# Antibody mutations against a bacterial Tox-MPTase4 domain: what each one does at the interface

The residue that defines this site is an arginine on a target helix, flanked by more arginines and lysines. The target is a Tox-MPTase4 domain-containing protein from bacteria, and the binder is an antibody Fv. Every structure below, and every gain, loss or standstill, is computed, not measured.

Target sequence: MAAKGTTDFIEGRLGGVLYDTTKLGRLEGYLGRRGVTLQVGDEFLPLGKAGGFDAVNGRLALKSNPTEYEVWHELNHYIQYRKLGPEAYSAQGRIAKEQYVFDALENSPKRWGALTPEQRTHAVDYIYAVGGIR

Starting design, heavy chain then light chain: VH: EVQLVQSGAEVKKPGSSVKVSCKASGYNLNDDAINWVRQAPGQGLEWMGEILAEYDDSFYAQKFQGRVTITADKSTSTAYMELSSLRSEDTAVYYCARPKNSGNRYGAFTYWGQGTTVTVSS VL: DIQMTQSPSSLSASVGDRVTITCRISENVGKYVAWYQQKPGKAPKLLIYAASSLEDGVPSRFSGSGSGTDFTLTISSLQPEDFATYYCQHTYGLTYTFGQGTKLEIK

This is the structural model for those sequences.
């Protein structure tokens, strides 16, 4: 249950920095004009999910008071979608999508270094749990 | 307030590259994407691509994919557009542009640089 | 591939005339349409955003309408300073497209 585990680790129990609310508002505007609705609130997510990117319906959902880790995870799904285009993105399986997100995060010394040790452990555990590699 | 000041005019030979700069003042590069638009003589406006400086991610129009590189230097508040393998049809005025950092403008470009003329001739 | 068709491509009118320029877009872009004015040798200037909202400092004789695929810029009483080239632009989705422009000349 990757999404439920992610949710539990996100709510400050992992010690992560919360995403700035002003930046979240700007991100909403940016995504909106790309056809992606930003939804911030626990009501937008299935029980046990920390966030999600739905390319088909143009939605990016986050729990209330998201951490930078949570925002970066979902935003990297959007970034891959935009770089590949709708057809190539949809042709991938879940492992390929999650592998891109993990690699993008680990390959950024600034972002990887800004995570807490607990968040980095979660990211590694998550990619292995979905069947990816480090 | 917000100003976008571009580098000066350039004359280039076919096959070479050009790198145009766009220095921003009165705004944070991380606030929204910087866009590049060109206009050939007597022609319309053509979107080339954008960069999300905070994430260091660039996105390009398909026509320019493989020839254009858009980058940003946050320490100098400057965005760059480099176009390679220049041809005579790349002769144009190149603009940087961006949306307003307050009040949603639905991605409309409120701020424009003054333009940089690039002439490609043998 | 989103296509934008602006009409007319050129137009002659007199001071005081009502002028209408249209932009037809091959896909539904909602209200993500902007209109720009460009004078020779100058960068474009934003007039209308979100299809119908007037940008700060733009005279009220300019107005925009439409949604989806069909959009209109109207100048209700043409002034000498309005002779210029006008562009529509969509800002929705993965790429942005400008119309080919409408050159407005004064008779």
């Amino acid at each position: 249950m990757a999404a439920k585990g992610t949710t539990d680790f996100i709510e400050g129990r992992l010690g992560g920095v919360l995403y700035d609310t002003t930046k979240l508002g700007r991100l909403e505007g940016y995504l909106g004009r790309r056809g992606v609705t930003l939804q911030v609130g626990d009501e937008f997510l299935p029980l046990g999910k920390a966030g999600g990117f739905d390319a088909v319906n143009g939605r990016l959902a986050l729990k209330s008071n998201p951490t930078e880790y949570e925002v970066w995870h979902e935003l990297n799904h959007y970034i891959q979608y935009r770089k590949l285009g709708p057809e190539a993105y949809s042709a991938q399986g879940r492992i390929a999508k999650e592998q891109y997100v993990f690699d993008a995060l680990e390959n950024s010394p600034k972002r990887w270094g800004a995570l807490t040790p607990e968040q980095r452990t979660h990211a590694v555990d998550y990619i292995y749990a979905v069947g990816g590699i480090r | 307030e917000v100003q976008l000041v571009q580098s000066g005019a350039e004359v280039k030979k076919p096959g070479s590259s050009v790198k145009v700069s766009c220095k921003a003042s009165g705004y944070n590069l991380n606030d929204d994407a910087i866009n590049w638009v060109r206009q050939a003589p007597g022609q319309g406006l053509e979107w080339m691509g954008e960069i999300l400086a905070e994430y260091d991610d660039s996105f390009y129009a398909q026509k320019f994919q493989g020839r254009v590189t858009i980058t940003a230097d946050k320490s100098t508040s400057t965005a760059y557009m480099e176009l390679s393998s220049l041809r005579s049809e790349d002769t144009a005025v190149y603009y940087c542009a961006r949306p307003k950092n307050s009040g949603n403008r639905y991605g409309a470009f409120t701020y424009w640089g003054q333009g940089t003329t690039v002439t490609v001739s043998s | 591939d989103i296509q934008m068709t602006q009409s007319p491509s050129s137009l002659s009118a007199s001071v005081g005339d009502r002028v209408t320029i249209t932009c037809r877009i091959s896909e539904n872009v909602g209200k993500y349409v902007a209109w720009y004015q460009q004078k020779p040798g100058k960068a474009p200037k934003l007039l209308i955003y979100a299809a119908s909202s007037l940008e700060d400092g733009v005279p009220s004789r300019f107005s925009g309408s439409g949604s989806g695929t069909d959009f209109t810029l109207t100048i209700s009483s043409l002034q000498p300073e309005d002779f210029a080239t006008y562009y529509c632009q969509h800002t929705y989705g993965l790429t942005y497209t400008f119309g080919q422009g409408t050159k407005l000349e004064i008779k």

Residues are numbered sequentially along each chain. The central arginine is the target's Arg34. In the starting model, heavy-chain Glu50 forms a salt bridge with it and with Arg82, and light-chain Tyr96 hydrogen-bonds to it. Greasier patches lie nearby: heavy-chain Leu52 packs on the target's Tyr30, and heavy-chain Phe59 covers Ile79. Each mutant below is compared with the working design, meaning the best one so far.

## 1. Heavy-chain F59D

This CDR-H2 mutation is disfavored by the calculation, so the working design keeps Phe59. The phenylalanine packs on the target's Ile79, Arg82 and Lys83. With Asp59 the model gives no trustworthy placement, so its new contacts can't be read. An acid near Arg82 and Lys83 sounds attractive, but it is small and charged, and probably a poor cover for Ile79.

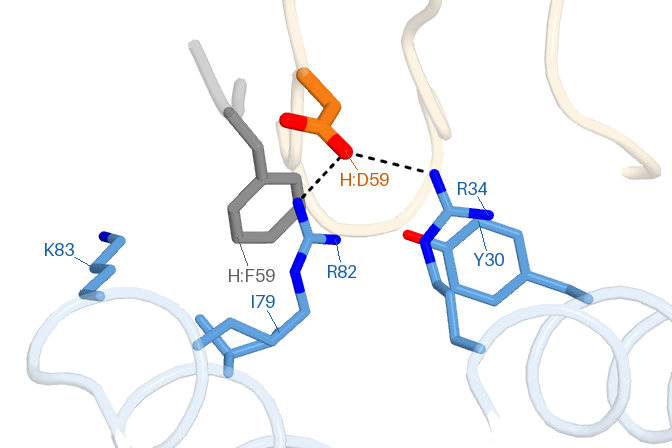
Heavy-chain F59D, with the old side chain in gray, the new one in orange and the target's Tyr30, Arg34, Ile79, Arg82 and Lys83 in blue. Throughout, dashed lines are the polar contacts of just the one model drawn; some don't hold up in repeat predictions, and the text doesn't count them.

## 2. Heavy-chain D31K + E50S + F59I

Predicted affinity decreases sharply for this triple mutant, and none of its mutations is kept. In the working design, Asp31 in CDR-H1 packs on the target's Arg26 and forms a salt bridge with it. Glu50 bonds to Tyr30, Arg34 and Arg82, while Phe59 covers the Ile79 patch. The mutant's pose is too uncertain to show what replaces these contacts. Removing two acids and adding a lysine opposite a positively charged surface likely costs attraction, though the three effects can't be separated.

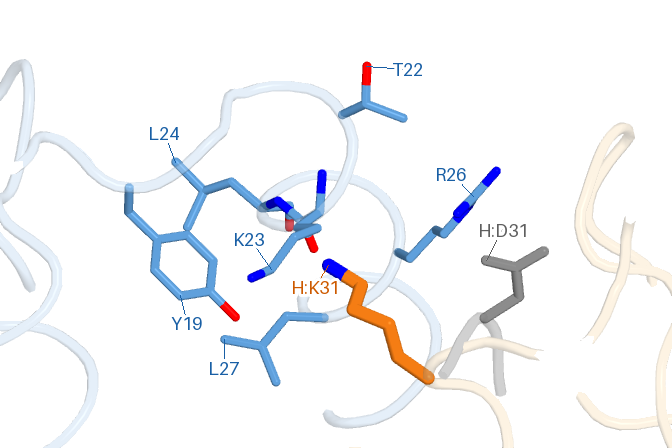
Heavy-chain D31K, laid onto the earlier design's pose, near the target's Tyr19, Thr22, Lys23, Leu24, Arg26 and Leu27.

## 3. Heavy-chain K100S + light-chain Y92F

The double mutant comes out ahead in the prediction and becomes the working design. Heavy-chain residue 100, in CDR-H3, has no steady contact with the target as either lysine or serine. Light-chain residue 92, in CDR-L3, packs on the target's Gly35 as tyrosine; as phenylalanine it packs on Arg33 too. A ring without its hydroxyl may suit this packing role, but losing a positive charge at position 100 could also help, and nothing here separates the two.

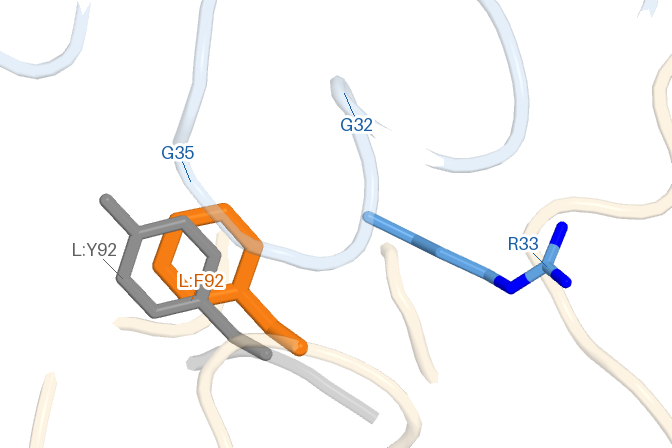
Light-chain Y92F, with the target's Gly32, Arg33 and Gly35.

## 4. Light-chain Y32F + T91S + L94T

By a large margin, this is a better predicted binder, and all three mutations carry forward. In CDR-L1, Tyr32 packs on the target's Arg33; Phe32 reaches Arg34 and Gly35 as well. In CDR-L3, Thr94 keeps the backbone hydrogen bond to Arg82 that Leu94 makes, and its packing extends from Arg82 to Tyr81 and Pro86. Residue 91 makes only slight contact with Arg33 and Arg34 before and after.

The heavy chain also resettles. Asp32 adds a salt bridge with Arg34, and Glu54 trades Lys23 for Arg26, while Asp31 lets go of Arg26. The wider light-chain packing is a plausible source of the gain, but the credit belongs to the set.

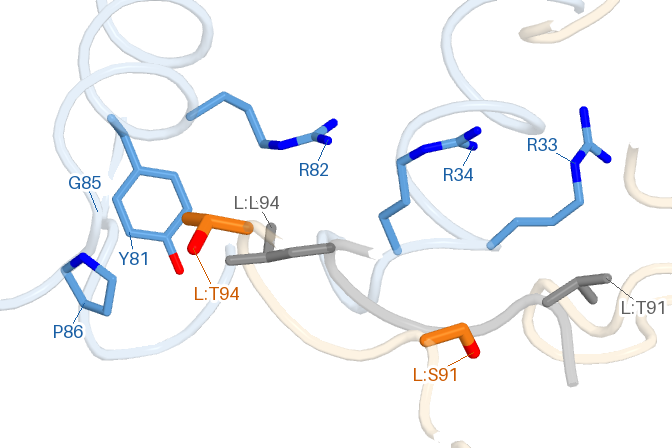
Light-chain L94T and T91S, with the target's Arg33, Arg34, Tyr81, Arg82, Gly85 and Pro86.

## 5. Heavy-chain N30D + light-chain T94Y

The modelled interface deteriorates badly, and the working design stands. Heavy-chain Asn30, in CDR-H1, packs on the target's Arg26; Asp30 only grazes Lys23. Light-chain Tyr94 packs on Arg34 and Arg82 but gives up Tyr81, Pro86 and the backbone hydrogen bond to Arg82. The whole pose shifts, and heavy-chain Asp32 loses its salt bridges with Arg33 and Arg34. Tyrosine may simply be too large for the place threonine fills, although N30D could share the blame.

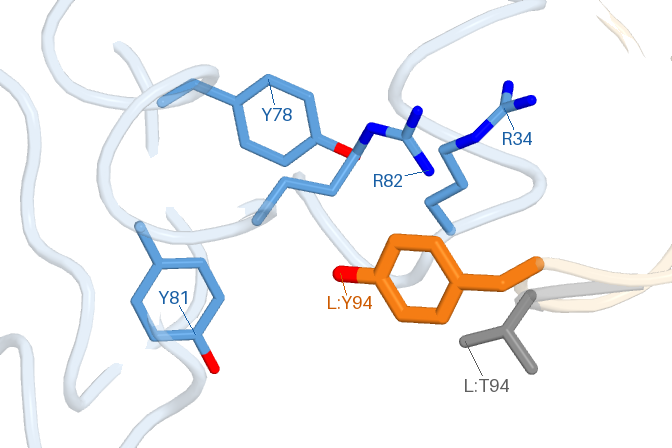
Light-chain T94Y, with the old binder laid onto the new pose, near the target's Arg34, Tyr78, Tyr81 and Arg82.

## 6. Heavy-chain A33Y + Y106D + G107E

This mutant is strongly disfavored by the calculation, and its mutations are dropped. All three original residues make only light contact: Ala33 (CDR-H1) with the target's Tyr30 and Arg34, Tyr106 and Gly107 (CDR-H3) with Arg33. Two new acids near an arginine might look promising, yet the model can't settle on a pose. The bulk of Tyr33 in a tight spot is one possible cause, but the combination leaves it unproven.

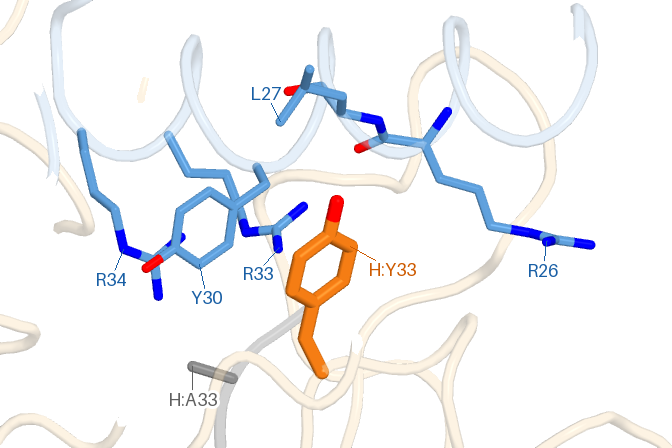
Heavy-chain A33Y, with the target's Arg26, Leu27, Tyr30, Arg33 and Arg34.

## 7. Heavy-chain L52N + P99L + G107S

Here the mutant falls far behind in the prediction, so the working design is unchanged. Leu52, in CDR-H2, packs on the target's Tyr30, whereas Asn52 hardly meets it. In CDR-H3, Leu99 gains packing on Arg33, and Ser107 touches that arginine as lightly as Gly107 does. The pose shifts: Asp31 and Glu54 pick up salt bridges with Arg26 and Lys23, but Asp32 loses Arg34 and Glu50 loses its hydrogen bond to Tyr30. Polar asparagine is probably a weak partner for the tyrosine ring, though it isn't tested alone.

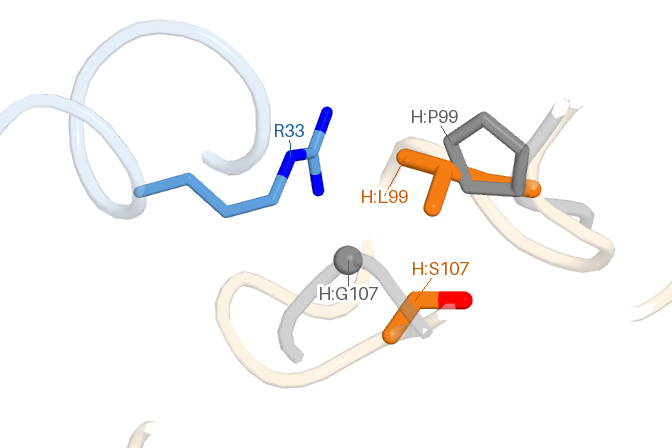
Heavy-chain P99L and G107S, with the old binder laid onto the new pose, near the target's Arg33.

## 8. Heavy-chain N30Q + P99W

Predicted affinity decreases by a wide margin, and neither mutation is adopted. Gln30 still packs on the target's Arg26, as Asn30 does. Trp99 packs on Arg33 and Arg34, which Pro99 only brushes. Meanwhile light-chain Phe32 loses its packing on Arg33, Arg34 and Gly35. The large tryptophan may be taking space that Phe32 needs, so new contacts at one position can come at a neighbor's expense.

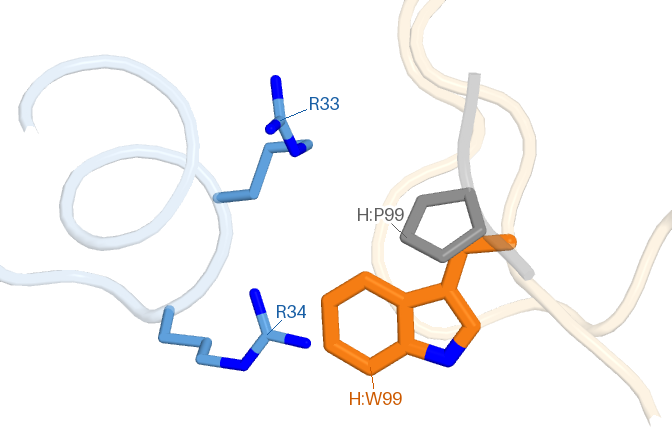
Heavy-chain P99W, with the target's Arg33 and Arg34.

## 9. Heavy-chain F59H

This single mutant is a much poorer predicted binder, and Phe59 stays. The position is the one that packs on the target's Ile79, Arg82 and Lys83. Histidine keeps an aromatic ring, but the modelled pose is unreliable, so its contacts remain unknown. Its ring is smaller and more polar than phenylalanine's, which probably suits Ile79 less well.

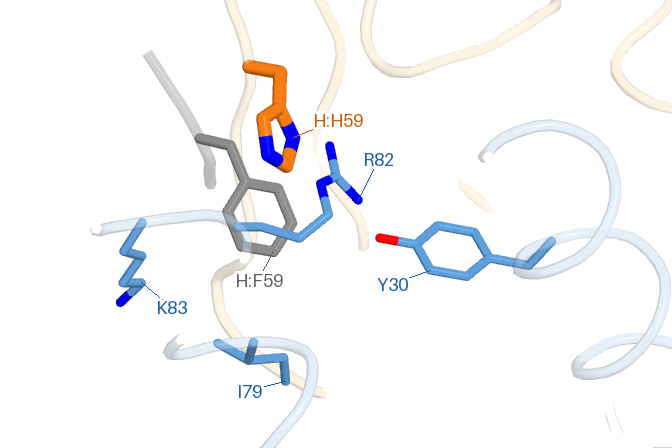
Heavy-chain F59H, with the target's Tyr30, Ile79, Arg82 and Lys83.

## 10. Heavy-chain D57V

The modelled interface improves, and Val57 joins the working design. In CDR-H2, Asp57 packs on the target's Ile79 and forms a salt bridge with Lys83. Val57 gives up the salt bridge but keeps the packing, and nearby Tyr55 now packs on Tyr19. Because the mutation is alone, the gain is its own. A nonpolar side chain is a natural match for Ile79, and that seems to outweigh the lost charge pair.

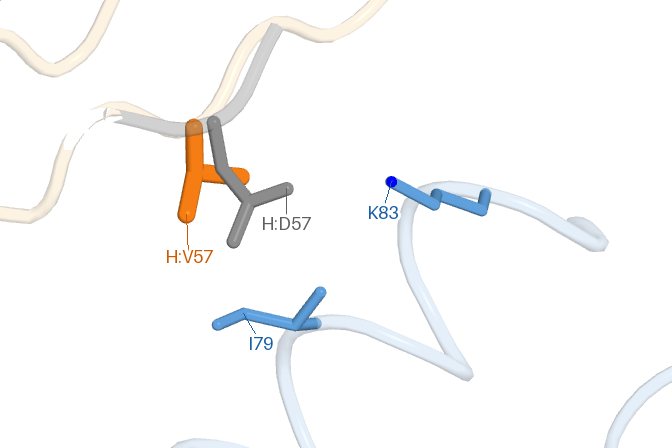
Heavy-chain D57V, with the target's Ile79 and Lys83.

## 11. Heavy-chain L52Y + F59H + N101Q

The calculation strongly disfavors this mutant, leaving the working design as it is. The antibody adopts a different pose: Tyr52 packs on the target's Ile79 and Lys83 instead of Tyr30, and His59 hydrogen-bonds to Asn76 and packs on Ala104. In CDR-H3, Asn101 has slight contact with Arg33, and Gln101 has no steady contact. With the binding mode itself changed, these contacts can't assign the loss to one mutation.

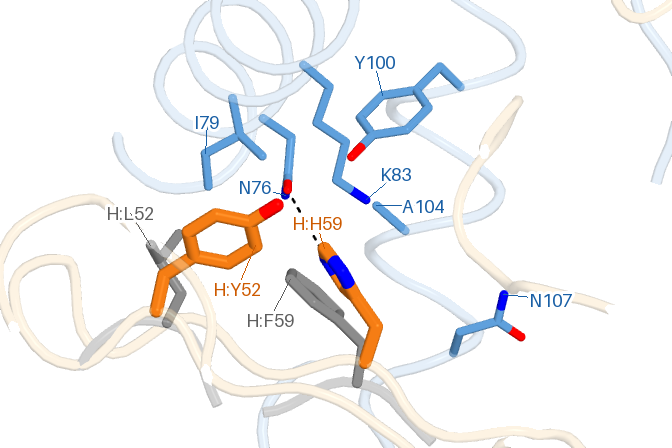
Heavy-chain F59H and L52Y, with the old binder laid onto the new pose, near the target's Asn76, Ile79, Lys83, Tyr100, Ala104 and Asn107.

## 12. Heavy-chain N30L + light-chain T94Q

This pair comes out behind in the prediction and isn't carried forward. Leu30 packs on the target's Arg26 just as Asn30 does. Light-chain Gln94 keeps the backbone hydrogen bond to Arg82, but its packing moves to Gly85, away from Tyr81, Arg82 and Pro86. Neighboring Gly93 also loses its backbone hydrogen bond with Arg34. The longer, polar glutamine may fit this patch less well than threonine, but N30L can't be excluded as a cause.

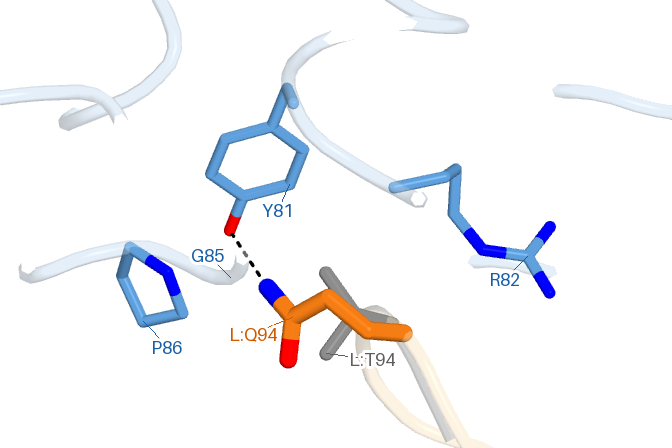
Light-chain T94Q, with the target's Tyr81, Arg82, Gly85 and Pro86.

## 13. Heavy-chain N30I + E50I + L52G

Computed affinity takes a large drop, and all three mutations are discarded. The originals cover a connected stretch of the target: Asn30 on Arg26, Glu50 on Tyr30, Arg34 and Arg82, and Leu52 on Tyr30. No dependable pose emerges for the mutant. Isoleucine can't replace the negative charge of Glu50 between two arginines, a likely part of the loss, but the other two mutations are mixed in.

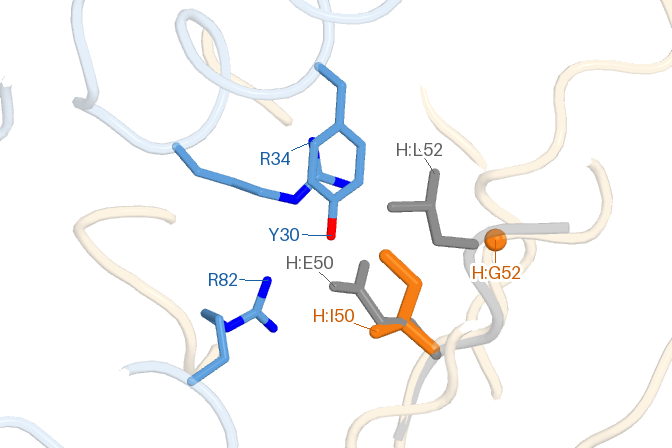
Heavy-chain E50I and L52G, laid onto the earlier design's pose, near the target's Tyr30, Arg34 and Arg82.

## 14. Heavy-chain A33V

On its own, this small mutation makes a far poorer predicted binder, so Ala33 remains. Val33 does gain packing on the target's Tyr30, and Glu54 gains a salt bridge with Lys23. In exchange, Asp31 loses its backbone hydrogen bond to Arg33, Asp32 its salt bridge with Arg34, and Tyr55 its packing on Tyr19. The added bulk probably disturbs the neighboring contacts.

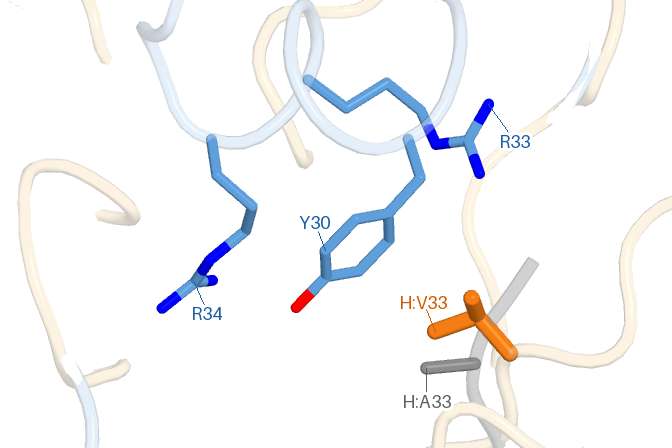
Heavy-chain A33V, with the target's Tyr30, Arg33 and Arg34.

## The final design

The best design overall is the one carrying heavy-chain K100S + D57V and light-chain Y32F + T91S + Y92F + L94T. The calculation favors it over the start by a large margin, with a confident modelled interface.

Final design, heavy chain then light chain: VH: EVQLVQSGAEVKKPGSSVKVSCKASGYNLNDDAINWVRQAPGQGLEWMGEILAEYDVSFYAQKFQGRVTITADKSTSTAYMELSSLRSEDTAVYYCARPSNSGNRYGAFTYWGQGTTVTVSS VL: DIQMTQSPSSLSASVGDRVTITCRISENVGKFVAWYQQKPGKAPKLLIYAASSLEDGVPSRFSGSGSGTDFTLTISSLQPEDFATYYCQHSFGTTYTFGQGTKLEIK

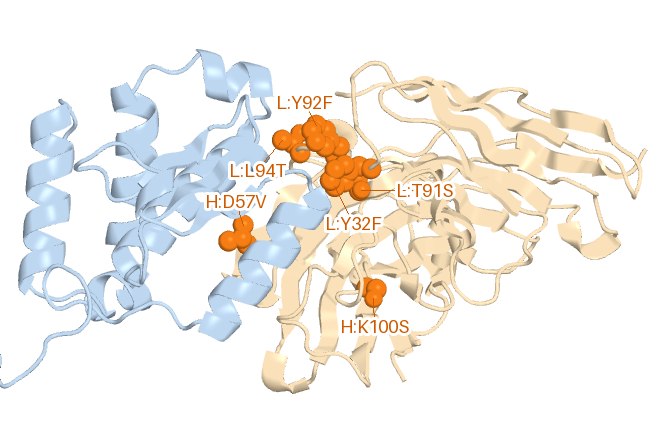
The whole final complex, with the target in pale blue, the binder in pale orange and the side chains that differ from the start as orange spheres.

## What this target wants from a binder

The predictions favor acids facing the arginines. Heavy-chain Glu50 serves Arg34 and Arg82, Asp32 serves Arg33 and Arg34, and Glu54 serves Arg26. Both mutants that replace Glu50 fall far behind, though always with other mutations alongside.

Around Ile79, they favor nonpolar cover: phenylalanine at heavy-chain 59, where aspartate and histidine each fail alone, and valine at 57. Leucine at 52 suits Tyr30 better than the asparagine, tyrosine or glycine tried, but only in combinations.

On the light chain, phenylalanines at 32 and 92 and threonine at 94 belong to the favored sets, without individual proof. Tyrosine and glutamine at 94 both appear in losing pairs.

What to avoid is extra bulk at heavy-chain 33, where valine alone is costly. Be wary, too, of counting new contacts: tryptophan at 99 and valine at 33 both gain packing, in mutants that lose contacts elsewhere and rank far lower.